Researcher: The target is a recombinase family protein from Streptomyces.

Target sequence: MTEQVHGYMRAYPGTPDDEIEADQERMRAWAVGRGWELVEVHEETAEGSLAALDELVEALGRTGARSVLVPSFQHLGTNLVLQAHLVDHLLWTRGAEVHSVGAPR

Starting binder: MKEEEKEFFRRLFRVFGLSEEDFEALISSSGDFDEAWRRFKEIARSLLEGLVKAGVVSEEDARMIMELYEVRRRRFRRRNILQ

Modeller: All structures and binding changes here are computed predictions, not measurements.

Researcher: In the first trial, how does V56A+E67D affect predicted binding?

Modeller: Predicted binding decreases, so the starting binder stays. Both mutations shorten side chains with only glancing contacts. In a binder loop, A56 still brushes target N79 but no longer V81, and in helix 4, D67 loses touch with target L50.

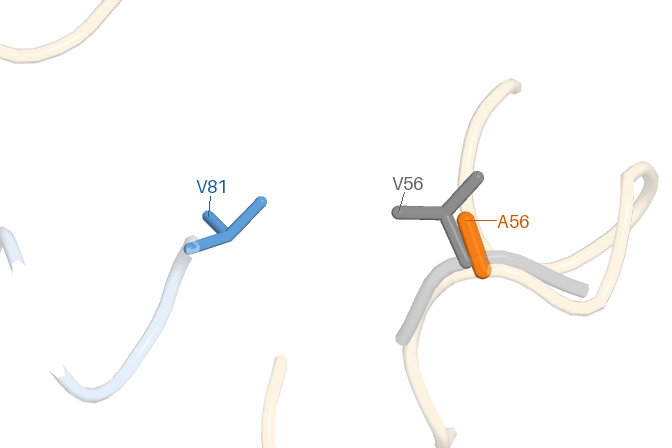
V56A beside target V81, with the old side chain gray, the new one orange and target residues blue. These views use one predicted model apiece and draw its polar contacts as dashes; the text goes by what most predictions agree on, which may be fewer bonds.

Researcher: Is V56I+V57I expected to increase affinity?

Modeller: Yes, a large increase is expected, making this the best design so far. Like the valines before them, binder I56 skims target N79 and V81 and I57 rests against V81. The extra carbons may fill this nonpolar contact better, though their separate shares are unknown.

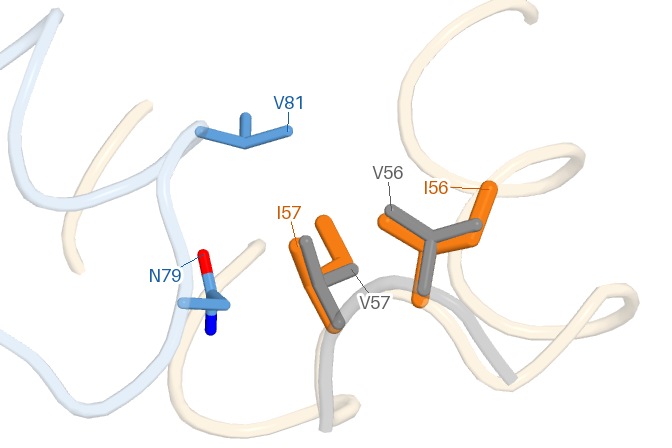
V56I+V57I with target N79 and V81.

Researcher: How does predicted binding shift, if at all, when E60D is added?

Modeller: It hardly shifts in the prediction, and the mutation is not kept. Binder E60, in helix 4, lies against target G48, while the shorter aspartate makes no lasting contact. That contact seems dispensable.

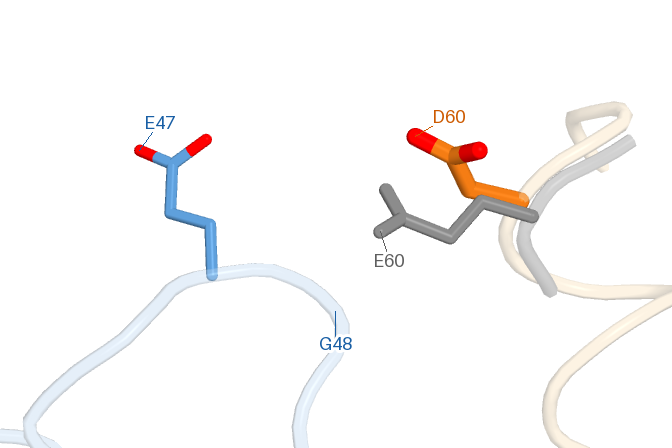
E60D near target E47 and G48.

Researcher: Consider D61T+Y69W. Does it raise, lower or preserve predicted binding?

Modeller: It lowers predicted binding sharply, leaving no reliable bound structure. In helix 4, binder D61 had hydrogen-bonded to target N79, and Y69 had packed against and hydrogen-bonded to target H85. Either replacement could be responsible.

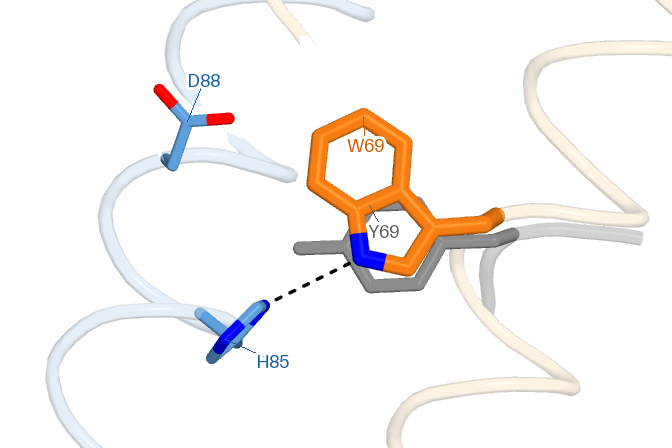
Y69W with target H85 and D88.

Researcher: Is R72E likely to gain or lose affinity?

Modeller: It is predicted to gain, and joins the two isoleucines in the best design so far. Binder R72, in helix 4, formed a salt bridge with target D88 and lay against W92. The glutamate instead packs on target H89 and hydrogen-bonds to it. Elsewhere, binder M64 meets target L82 and E67 settles on L50, while binder F8 and V15 lose contacts. Pairing with the histidine, or the accompanying repacking, apparently outweighs the salt bridge.

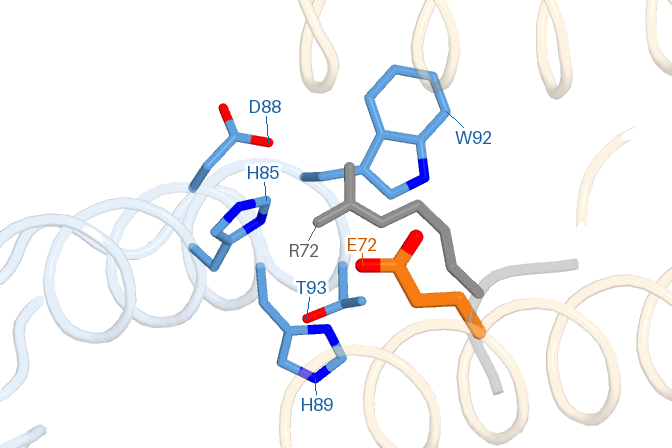
R72E among target H85, D88, H89 and W92.

Researcher: What is the predicted impact of E72R+R75Y?

Modeller: Predicted binding decreases, so both are dropped. Restoring binder R72 trades the H89 hydrogen bond back for the D88 salt bridge. One helical turn along, R75 had a salt bridge with target E58 but sat near the positive target R94. Y75 hydrogen-bonds to both and packs on target V57, W92 and T93, yet this does not offset the reversal.

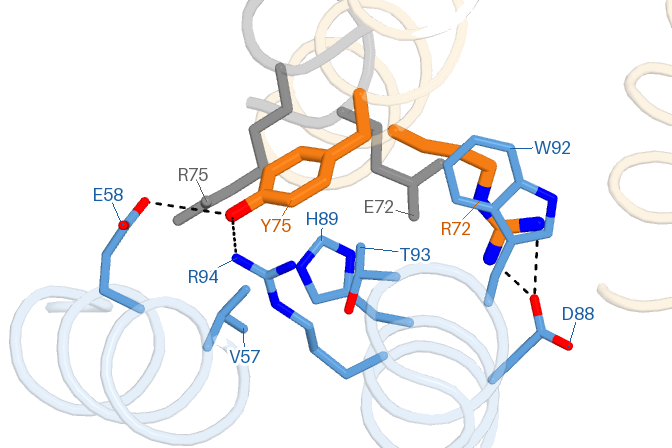
E72R+R75Y with target E58, D88, H89, W92 and R94.

Researcher: Would I57M+L68Y be expected to increase affinity?

Modeller: No, a large decrease is expected, and the complex cannot be placed with confidence. Binder I57 had covered target V81, and L68, in helix 4, had nestled among target H85, L86 and H89. Tyrosine may be too bulky there, but the methionine could also contribute.

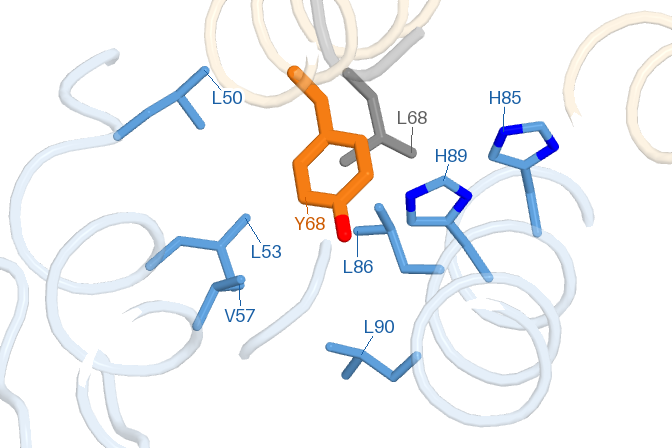
L68Y amid target L50, H85, L86 and H89.

Researcher: Which way does predicted binding move with I57A+R75G?

Modeller: Far downward in the prediction. Binder A57 leaves target V81 and only grazes N79. G75 gives up the arginine's contacts with target V57 and E58, and glycine may also loosen the helix.

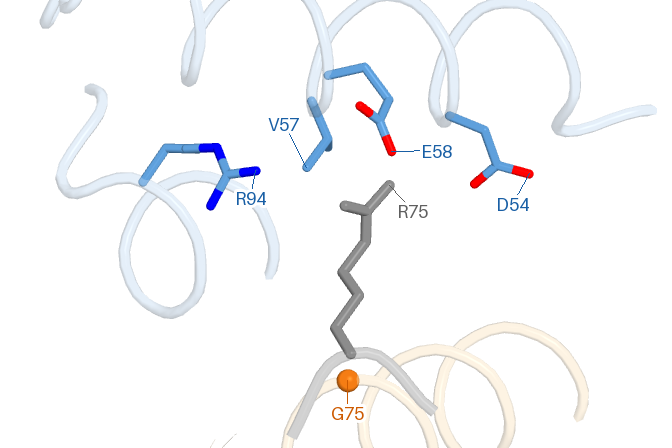
R75G near target V57, E58 and R94.

Researcher: Take I57E+E72Q. Does it raise, lower or preserve predicted binding?

Modeller: It lowers predicted binding. Binder Q72 keeps the hydrogen bond to target H89 and adds contact with W92. The charged E57 only skims target N79, V81 and L82, and binder D61 loses its bond to N79. The loop looks the likelier cause, though neither mutation is isolated.

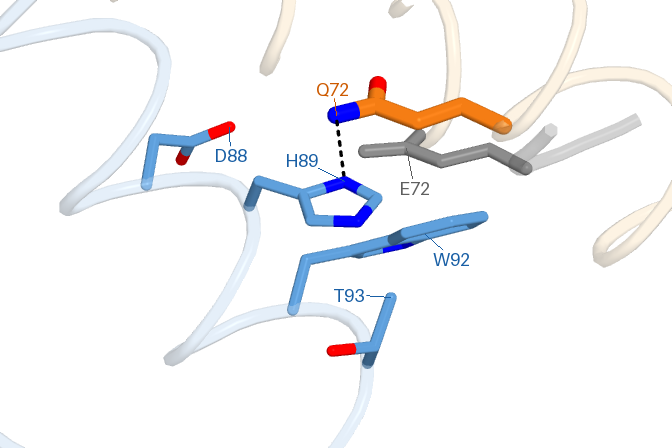
E72Q with target H89 and W92.

Researcher: Assess whether R11S+R38E is likely to gain or lose affinity.

Modeller: A heavy loss is predicted, with no dependable binding geometry. Binder R11, in helix 1, had paired with target D88 and lain against W92, a reach serine probably cannot match. R38, in helix 3, had no steady target contact, so any effect there may be indirect.

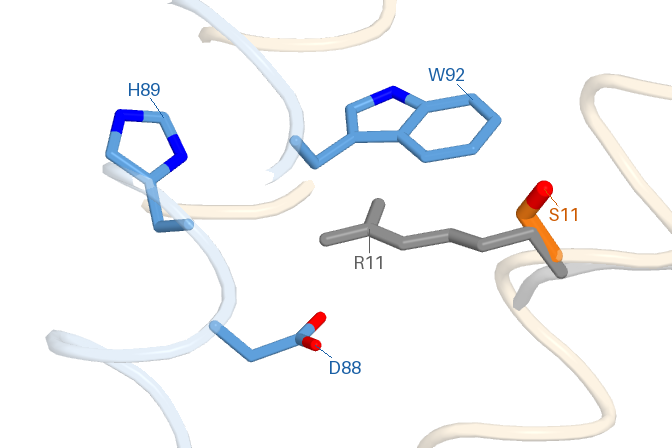
R11S laid onto the earlier design's pose, by target D88, H89 and W92.

Researcher: What does F8A+R75K do to predicted binding strength?

Modeller: Predicted strength falls steeply. Binder K75 keeps the arginine's contacts with target V57 and E58 and its closeness to R94. In helix 1, A8 packs on target W92, which F8 only brushed. Binder M64 loses target L82, but the contacts do not explain so large a drop.

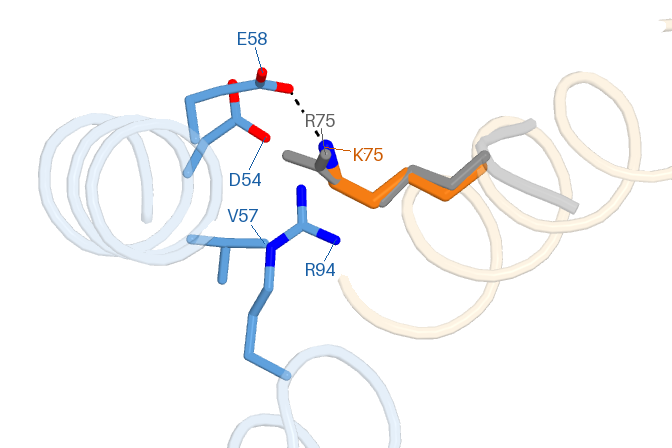
R75K with target V57, E58 and R94.

Researcher: Is an increase in affinity expected from R63Q+I65T?

Modeller: No, a large decrease is expected, and the bound arrangement becomes uncertain. In helix 4, binder R63 had no regular target partner, whereas I65 sat against target L82 and H85. A smaller, polar threonine plausibly weakens that packing, though it comes paired with Q63.

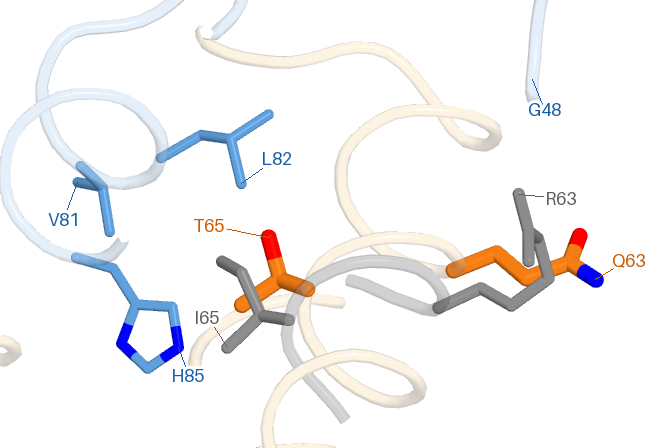
R63Q+I65T near target G48, V81, L82 and H85.

Researcher: Does predicted binding shift with F16H+M64H?

Modeller: It shifts far downward, with no trustworthy complex predicted. Binder F16, in helix 1, had packed on target H85, and M64, in helix 4, had spanned target G48, L50 and L82. Histidine brings polarity to both hydrophobic side chain positions.

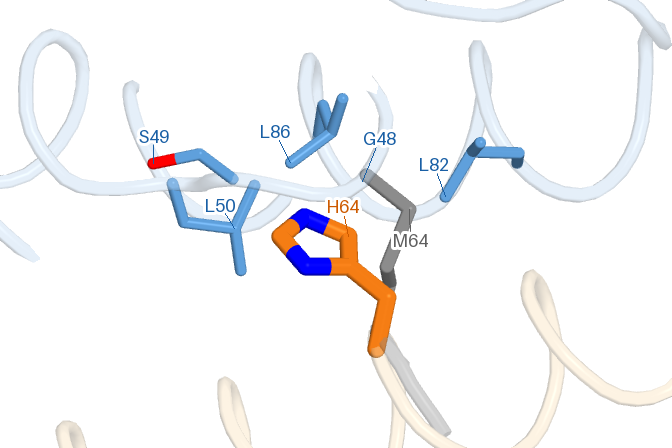
M64H laid onto the earlier design's pose, by target G48, L50 and L82.

Researcher: Consider I56S+D61Q. Is predicted binding raised, lowered or preserved?

Modeller: Predicted binding is greatly lowered, and the binder finds no convincing placement. Serine removes most of the binder side chain that skimmed target N79 and V81. Glutamine is longer than D61 and uncharged, which may disturb the hydrogen bond to N79.

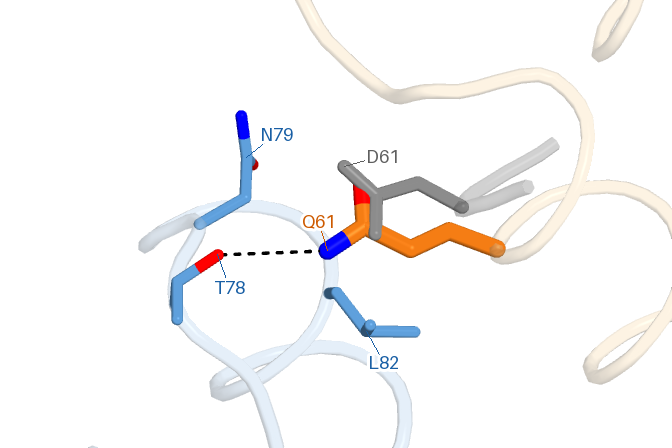
D61Q with target T78, N79 and L82.

Researcher: Would M64W+R75N likely gain or lose affinity?

Modeller: It is predicted to lose a great deal. Binder W64 keeps target L82 but loses G48 and L50, and binder E60 also comes off G48, suggesting that the rigid ring fits poorly. N75 retains none of the arginine's target contacts.

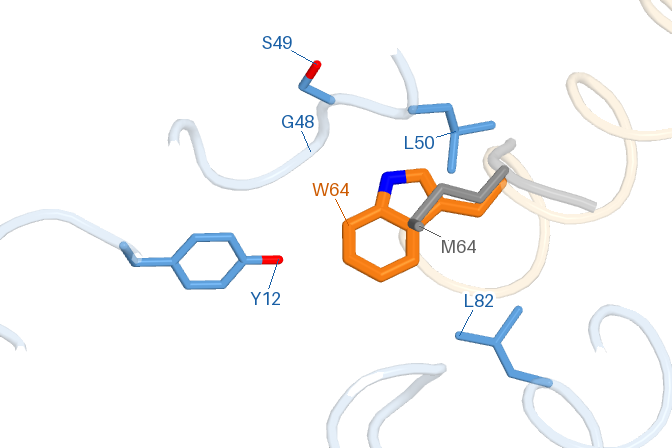
M64W near target G48, L50 and L82.

Researcher: How does R11Y+Y69W affect predicted binding?

Modeller: Predicted binding decreases greatly. Binder Y11 stays on target W92 but swaps the D88 salt bridge for packing and a backbone hydrogen bond. W69 still hydrogen-bonds to target H85, but its packing moves to D88 and H89, and binder E72 loses its bond to H89. The larger ring may crowd this patch.

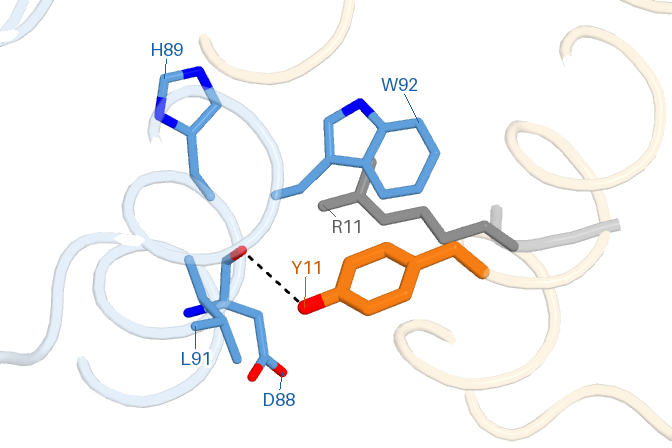
R11Y with target D88, H89 and W92.

Researcher: Is R11L+M64F expected to increase affinity?

Modeller: No, a large decrease is expected. Binder L11 loses the salt bridge to target D88 and scarcely reaches W92. F64 packs on target L50, L82 and L86 but leaves G48, as does binder E60, and binder L68 loses target H85. The ring may unsettle its neighbours.

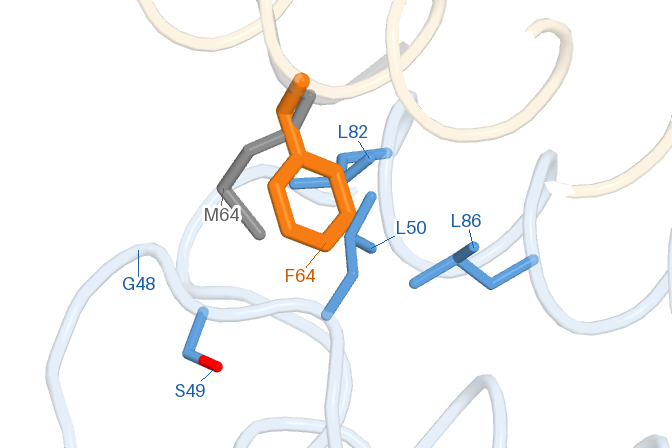
M64F among target G48, L50, L82 and L86.

Researcher: Where does predicted binding go with L51Y+R75E?

Modeller: Upward in the prediction, making this the best design so far. In helix 3, binder L51 had no steady contact, while Y51 reaches target V81. E75 gives up target V57 and E58 to lie against W92 and form a salt bridge with R94, turning a likely repulsion into attraction. Either mutation, or both, may supply the gain.

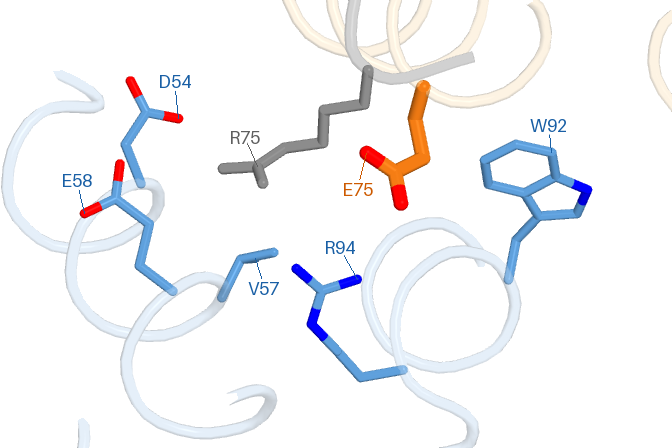
R75E with target V57, E58, W92 and R94.

Researcher: Take I57F+E67Y. Does it raise, lower or preserve predicted binding?

Modeller: It lowers predicted binding substantially and is not kept. Binder F57 retains target V81 and adds N79, while Y67 retains target L50 and adds a hydrogen bond to D54. However, binder R11 and R63 lose their bonds to the backbone of target D88 and G48, and binder E72 sits near the like-charged D88. The rings may shift the fit.

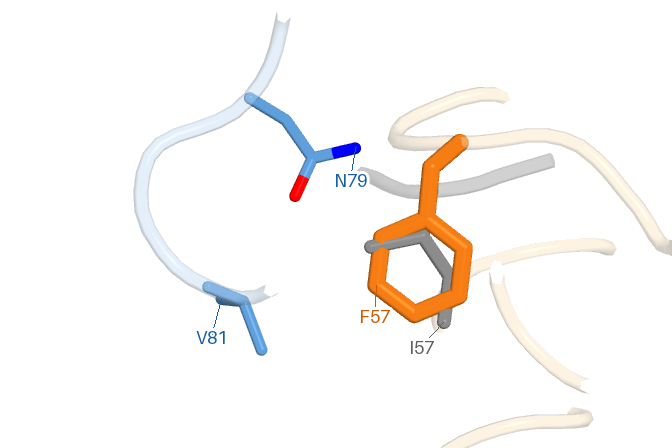
I57F with target N79 and V81.

Researcher: Which design is best overall?

Modeller: The one carrying L51Y+V56I+V57I+R72E+R75E, with a confidently modelled interface and far stronger predicted binding than the start.

Final binder: MKEEEKEFFRRLFRVFGLSEEDFEALISSSGDFDEAWRRFKEIARSLLEGYVKAGIISEEDARMIMELYEVERREFRRRNILQ

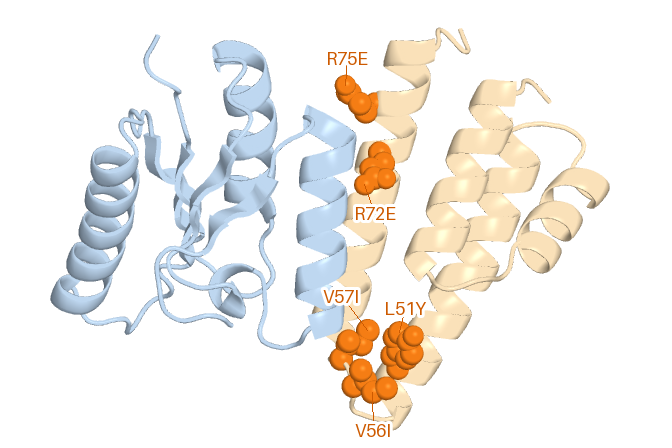
The final complex, with the target pale blue, the binder pale orange and side chains that differ from the start as orange spheres.

Researcher: What does this target want from a binder?

Modeller: The predictions favor a hydrophobic face on binder helix 4, with M64, I65 and L68 covering target L50, L82, H85 and L86. Around it, binder D61 hydrogen-bonds to target N79, and Y69 and F16 meet target H85. Near target V81, they favor isoleucines at binder 56 and 57 and tyrosine at 51. At the other end, they favor binder R11 across target D88 and W92, with glutamates at 72 and 75 for target H89 and R94.

The predictions disfavor rings at binder 64 and 68, tryptophan at 69, polar replacements in the hydrophobic face, and small, charged or aromatic residues at 57. Those mutations all come in pairs, so individual blame remains uncertain.